Interviewer: The target is a head-tail adaptor protein from Alphaproteobacteria: MTPPVLKHRLVLETPMSMPDGAGGQTASWAVLGILWGELMPRTGRETTGETGPLSTASYRIMVRAAPPGQSNRPAPGQRLLLGLRRFRILVVTEADTQGRYLSCLSEEEVAS

The starting binder is a nanobody: EVQLLESGGGEVQPGGSLRLSCAASGFAVSKSTMSWYRQAPGKQREWVSTINSLGWIAYAESVKGRFTISRDNAKNTLYLQMSSLRAEDTAVYYCAKIPDVGGYSYGGAINPYWGQGTLVTVKP

Structure prediction before any mutation:
Amino acid sequence: MTPPVLKHRLVLETPMSMPDGAGGQTASWAVLGILWGELMPRTGRETTGETGPLSTASYRIMVRAAPPGQSNRPAPGQRLLLGLRRFRILVVTEADTQGRYLSCLSEEEVAS
Amino acid sequence: EVQLLESGGGEVQPGGSLRLSCAASGFAVSKSTMSWYRQAPGKQREWVSTINSLGWIAYAESVKGRFTISRDNAKNTLYLQMSSLRAEDTAVYYCAKIPDVGGYSYGGAINPYWGQGTLVTVKP
């Protein structure tokens, strides 16, 4: 594959519960680290195994693969932040046969 | 058993500096995602900074350029160097360990391990 150009600074976050100060818990996000990535819009929506039109907010986000088992390795359910833009990770796959890169299929959270 | 013990809080004048420490036991700080959070009276606990096992570092926008997260792997201790302190930095500061589940987020939100906190007060 052509090597990606990993120029965007992304913050990796995972869902977490934390105390709300009233004896309960509230949903929040825990920062796991910073990753450098390339954002690739999924135009044309020609994805094998998924049918129908893809959202115009759908992206493939390429990052360098952290070793398996490390908390800074992206996983489904986590999100990537580019400034104020937020991308929920749906699927993570190895992008190359040598395991150097991960492809994160993601949807951008859009204000409605 | 995971234990986190914060220290180094206190009262400072505006513009002052403090260094917070978080002594850890039961796990290796060097192999973990570690964070600082803070909670001002009447507010939700908010994220301040994170350092992960690879040394990647992130800061909340409100503290960038003023706070520095670091660790000493030999002492198994996390630090937060705070400078140019402002009244809005007054809070209880918490050390947090993010569970090492290998990217595990399946089945719901994680629950961090929290320390007891250390109070930082920036005088008016």

Designer: Every structure and effect on binding described here comes from computation, not experiment.

Interviewer: Numbering each chain sequentially, binder N52 in CDR2 hydrogen-bonds to the backbone of target L32. Is predicted binding lower or higher after N52W?

Designer: Far lower. The mutant has no reliable pose. Tryptophan removes the amide that makes the bond and is probably too large for the space.

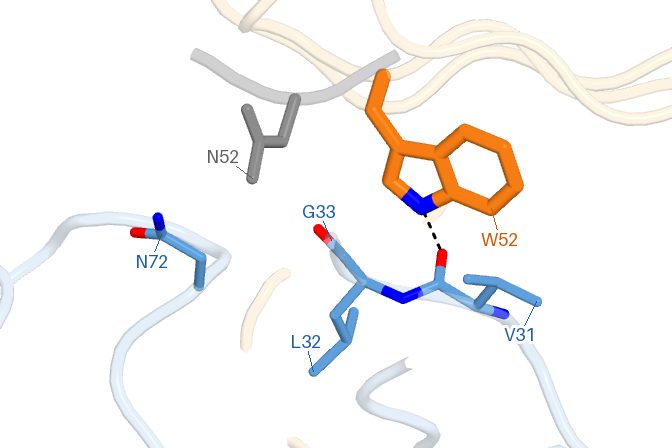
N52W beside target V31, L32, G33 and N72, with the old side chain gray, the new one orange and target residues blue. Dashes in these pictures mark polar contacts in a single prediction; the text follows the consensus of the predictions, so the two can differ.

Interviewer: Binder I57, also in CDR2, only grazes target I34. What is the expected outcome of I57M?

Designer: Probably unchanged binding. Methionine makes no lasting contact, so this side chain seems to contribute little. The starting design remains the baseline.

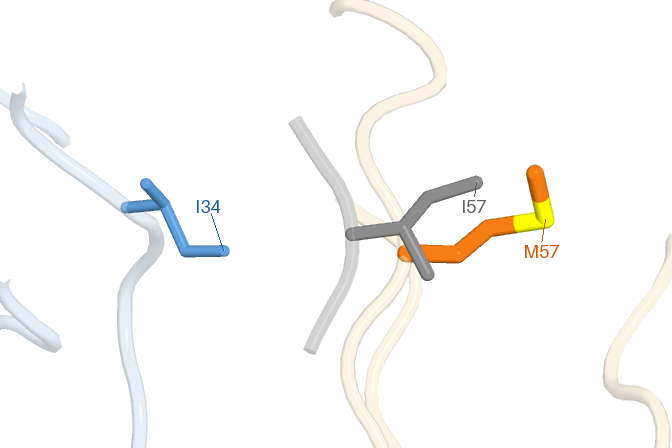
I57M beside target I34.

Interviewer: In CDR3, binder P112 rests against target M16. Is the P112A mutant predicted to bind more tightly than the baseline?

Designer: No, about as tightly, so proline stays. Alanine hardly reaches M16, which suggests that the ring's contact is dispensable.

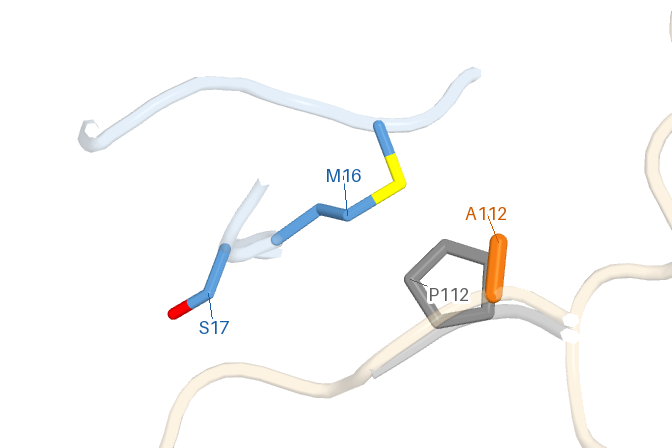
P112A with target M16 and S17.

Interviewer: Binder G102 in CDR3 brushes target G69 and Q70. How does G102D affect computed affinity?

Designer: Not discernibly, and it isn't kept. Aspartate just skims G69, and its charge probably stays in water at the edge of the interface.

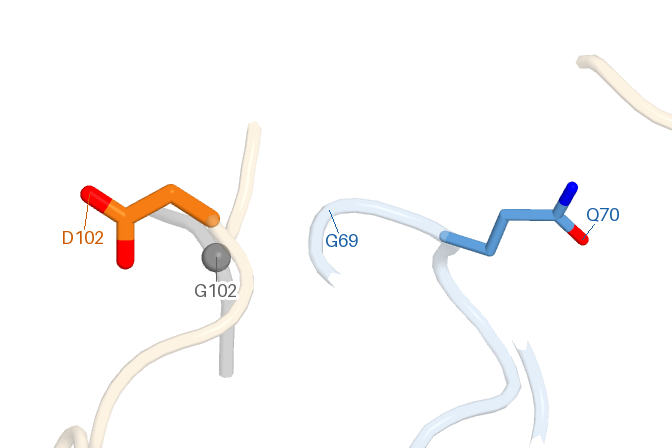
G102D near target G69 and Q70.

Interviewer: Binder A109 in CDR3 lies against target P15 and M16. Which is predicted to bind more strongly, A109L or the baseline?

Designer: The mutant appears stronger and becomes the baseline. Leucine keeps those contacts and also reaches target S17 and A27. A longer nonpolar side chain probably buries more of the surface of these strands.

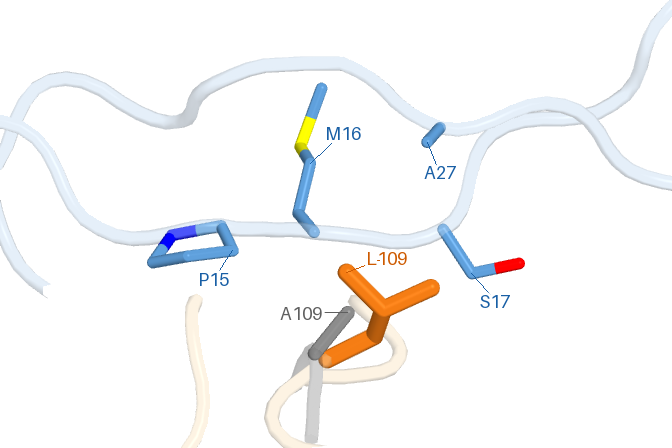
A109L with target P15, M16, S17 and A27.

Interviewer: Binder T50 in CDR2 touches target V31, while L109 covers the patch you just described. With T50F and L109W together, would you expect a stronger or weaker binder?

Designer: Weaker, by prediction. F50 meets target V31, L32 and G33, and W109 touches the same residues as leucine, but the pose shifts. Binder Y37 gains a hydrogen bond to the V31 backbone, and binder W114 meets target M16. Meanwhile, binder N52 loses its bond to L32, and binder W56 leaves target I34 and L35. The added bulk may displace CDR2, though neither substitution can be blamed alone.

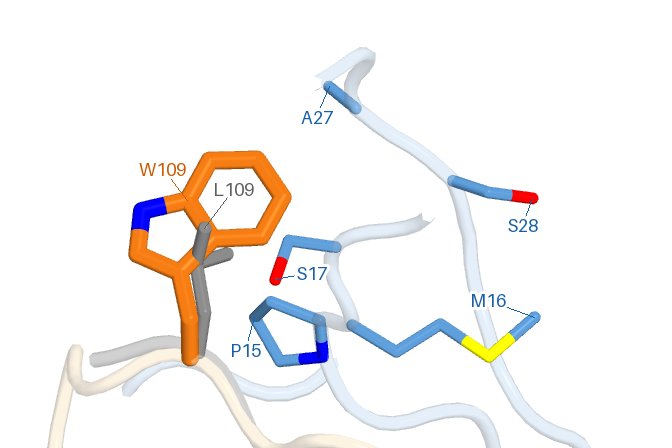
L109W with target P15, M16, S17, A27 and S28.

Interviewer: Back at binder N52, with its bond to the target's L32 backbone, is modelled binding lower or higher after N52Y?

Designer: Far lower, with no dependable pose. Tyrosine can hydrogen-bond, but its hydroxyl sits much farther out than asparagine's amide. Together with the tryptophan result, this suggests a close fit that needs a short polar group.

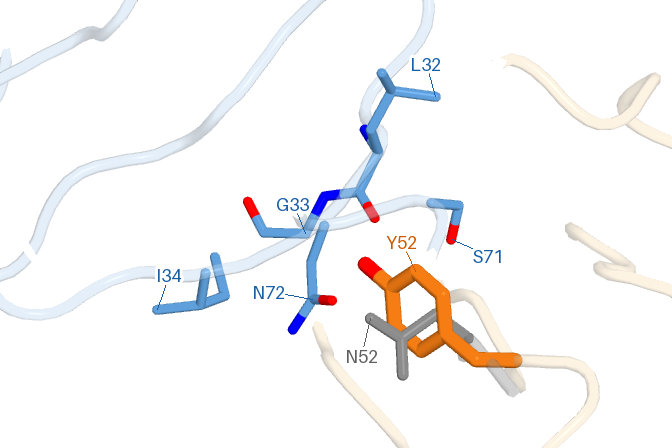
N52Y among target L32, G33, I34, S71 and N72.

Interviewer: Binder I110 in CDR3 nestles against target T14 and M16, and its backbone hydrogen-bonds to those of P15 and S17. What is the expected outcome of I110L?

Designer: Probably diminished binding. Leucine retains those interactions, and binder W114 gains contact with M16. However, binder I98 leaves target A30, and binder N52 loses its bond to target L32. Moving the side chain's branch point may alter how the whole binder sits.

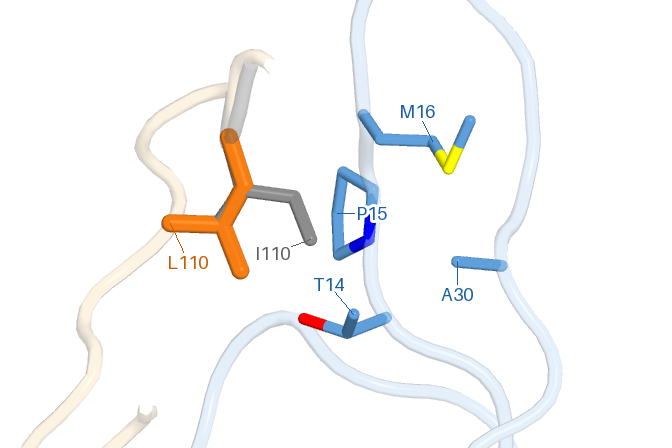
I110L with target T14, P15, M16 and A30.

Interviewer: In the binder's CDR3, Y104 grazes target A75 and P112 leans on target M16. Is a mutant with Y104V and P112Y predicted to bind more tightly than the baseline?

Designer: No, far less tightly. There is no trustworthy pose from which to read contacts. Tyrosine at 112 might crowd M16, but this pairing can't separate that from the change at 104.

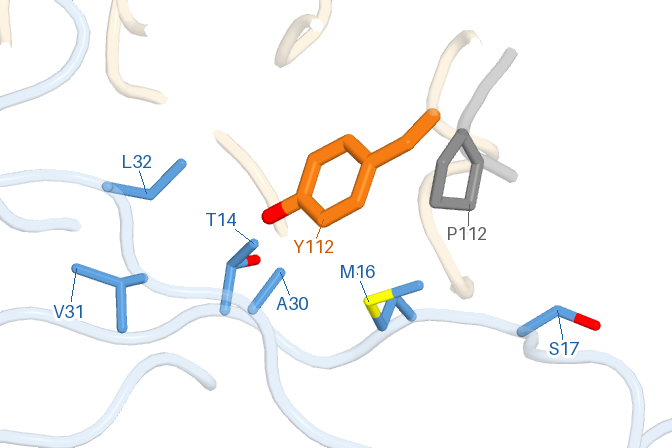
P112Y with target T14, M16, S17, A30, V31 and L32.

Interviewer: Take binder Y104 alone, with its faint contact to target A75. What does Y104A do to computed affinity?

Designer: Nothing discernible, so the baseline stands. Alanine lightly touches target A75 and P76, while binder W56 loses contact with target N72. The ring at 104 seems unnecessary. That casts suspicion on P112Y in the previous mutant, although valine could behave differently from alanine.

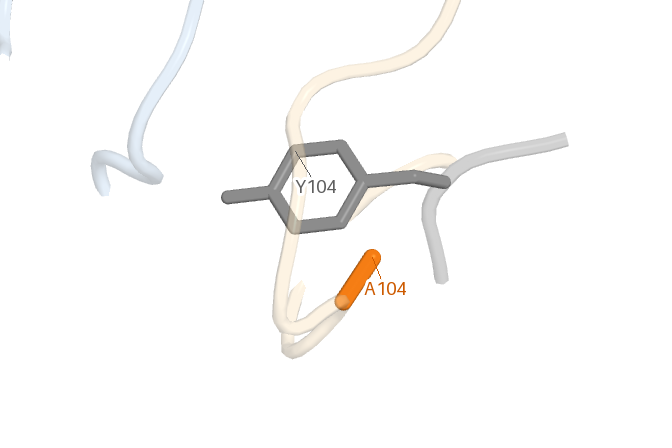
Y104A, with the old binder laid onto the new pose and no target residue close enough to draw.

Interviewer: Binder L54 in CDR2 sits against target loop residues Q70 and N72. How does L54Q rank against the baseline in predicted binding?

Designer: They look equivalent, and leucine stays. Glutamine hydrogen-bonds to Q70 in place of the packing, and binder W56 comes away from N72. The new bond may simply offset what is lost.

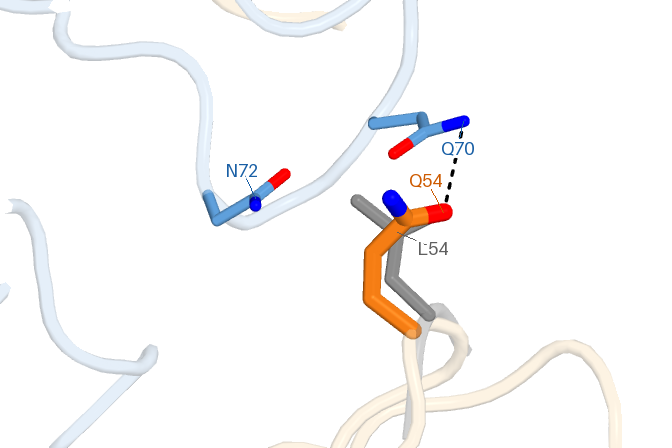
L54Q beside target Q70 and N72.

Interviewer: Binder S35 in CDR1 scarcely reaches target V31. Would you expect S35Y to make a stronger or weaker binder?

Designer: I'd expect a weaker one. Tyrosine hydrogen-bonds to the V31 backbone, but the binder adopts a different pose. The ring probably doesn't fit the earlier arrangement, and a new bond need not repay that disruption.

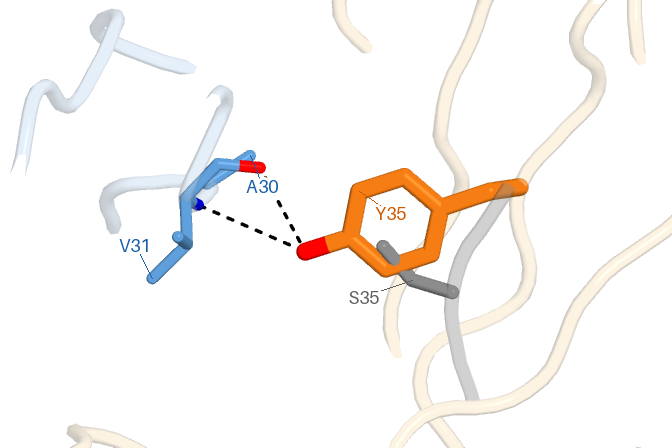
S35Y near target A30 and V31.

Interviewer: S35N replaces that same serine at the edge of target V31. Is predicted binding lower or higher?

Designer: Lower. Asparagine only brushes target A30 and V31, and binder W114 gains contact with target M16. Those contacts don't explain the drop, but both substitutions at 35 suggest that a small residue fits best.

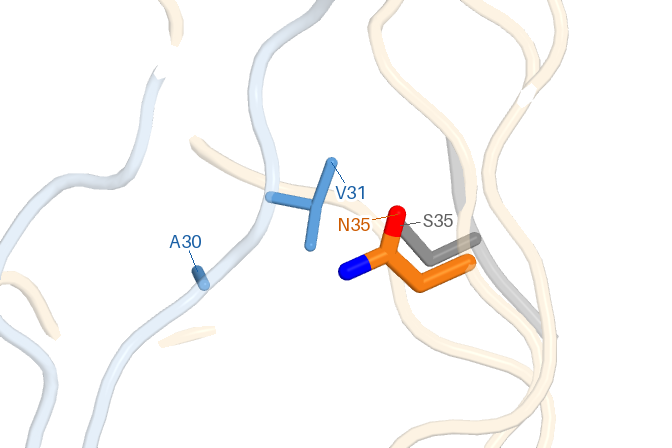
S35N near target A30 and V31.

Interviewer: Binder L109 covers target P15, M16, S17 and A27. What is the expected outcome of L109E?

Designer: Probably diminished binding. Glutamate keeps the other contacts but loses A27, and puts a charge on a largely nonpolar patch, where shedding water is likely costly. Alanine also misses A27, so reaching it may be part of leucine's advantage.

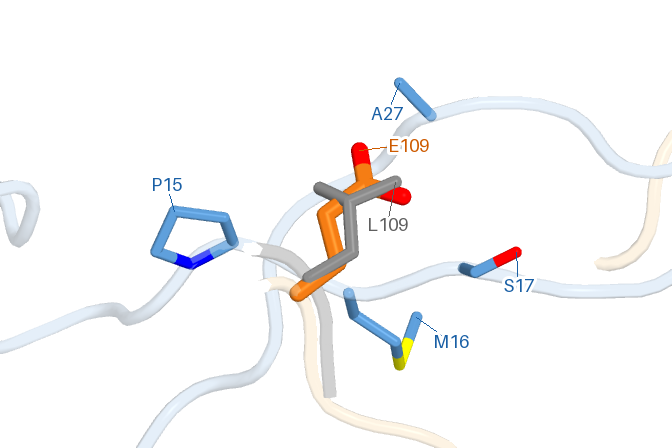
L109E with target P15, M16, S17 and A27.

Interviewer: Binder S32 in CDR1 has no persistent contact with the target. Is S32Y predicted to bind more tightly than the baseline?

Designer: No, far less tightly, and no convincing pose emerges. Direct contacts offer no explanation. A large ring might disturb the binder's own loops, but that is conjecture.

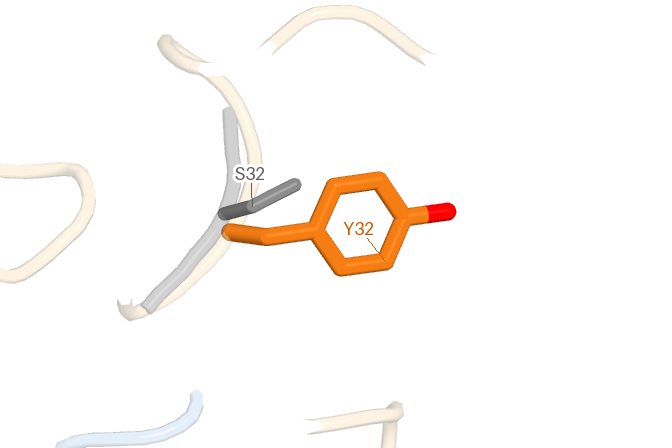
S32Y laid onto the earlier design's pose, with no target residue close enough to draw.

Interviewer: Binder T33 in CDR1 hydrogen-bonds to target S71, and binder A58 in CDR2 touches target I34. How do T33V and A58M together affect computed affinity?

Designer: Computed affinity increases greatly, and both join A109L in the baseline. V33 gives up the hydrogen bond and rests on target L32, while M58 reaches target V11. Binder W56 loses contact with target L35 and N72. Valine swaps threonine's hydroxyl for a methyl, and methionine adds flexible nonpolar reach. Both plausibly suit these hydrophobic strand residues, but I can't divide the credit.

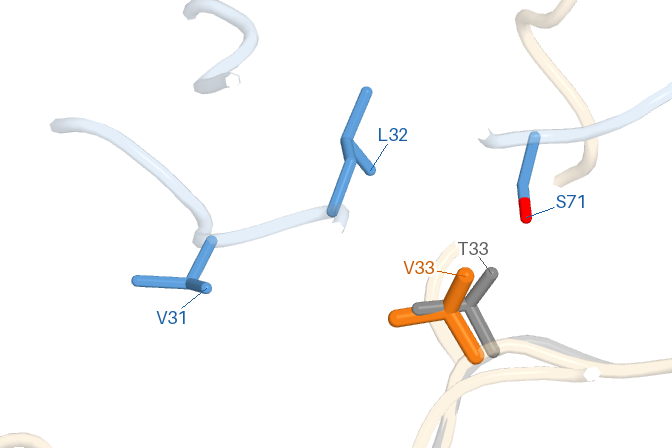
T33V with target V31, L32 and S71.

Interviewer: Binder W56 in CDR2 now lies against target I34. Which is predicted to bind more strongly, W56D or the baseline?

Designer: The mutant appears stronger and is carried forward. Aspartate still touches I34 and adds a hydrogen bond to its backbone. With tryptophan's other contacts already gone, a small acceptor for a backbone NH may be worth more than a large ring.

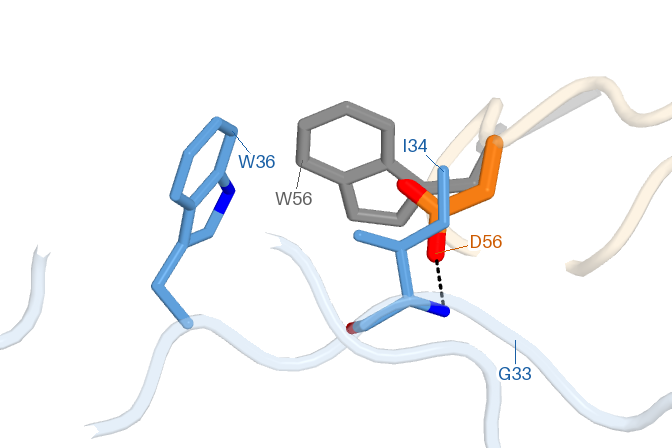
W56D with target G33, I34 and W36.

Interviewer: Which design is best overall?

Designer: The one carrying T33V, W56D, A58M and A109L. It is predicted to bind far better than the start, with a confidently modelled interface: EVQLLESGGGEVQPGGSLRLSCAASGFAVSKSVMSWYRQAPGKQREWVSTINSLGDIMYAESVKGRFTISRDNAKNTLYLQMSSLRAEDTAVYYCAKIPDVGGYSYGGLINPYWGQGTLVTVKP

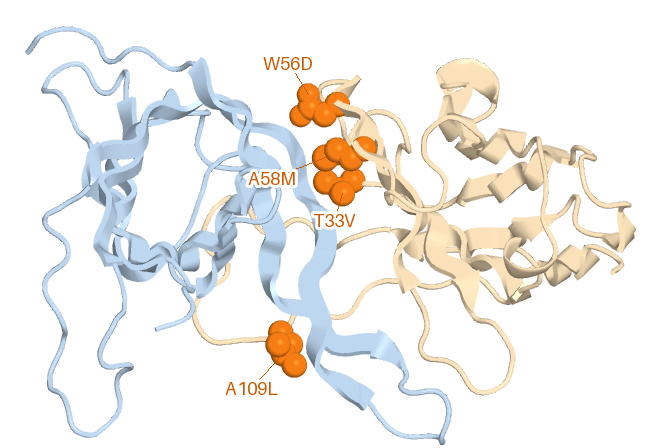
The whole final complex, with the target pale blue, the binder pale orange and side chains that differ from the start as orange spheres.

Interviewer: What does this target want from a binder?

Designer: The predictions favor nonpolar cover over its strands, combined with hydrogen bonds to their backbone. Along target T14 to P19, binder I110 supplies backbone bonds and packing, and does better than leucine there. Position 109 favors leucine, which reaches target A27, over alanine or glutamate. Binder P112 and framework residues Y37, R45 and W114 complete that patch.

Along target A30 to I34, the predictions favor short polar side chains at binder 52 and 56, with asparagine bonding to the L32 backbone and aspartate to that of I34. Binder W47, T50 and I98 pack along this stretch, as does M58, which in the final model lies on target V31, G33 and I34. Nonpolar V33 and M58 are favored as a pair in the binder, though V33 is not among the final model's main contacts.

Binder positions 54, 57, 102 and 104 tolerate the single substitutions tried without benefit, as 112 does alanine. The predictions argue against aromatic rings at 32 or 52, larger residues at 35, and the pairings T50F with L109W and Y104V with P112Y. Extra contacts seem to help only when the existing pose and backbone bonds survive.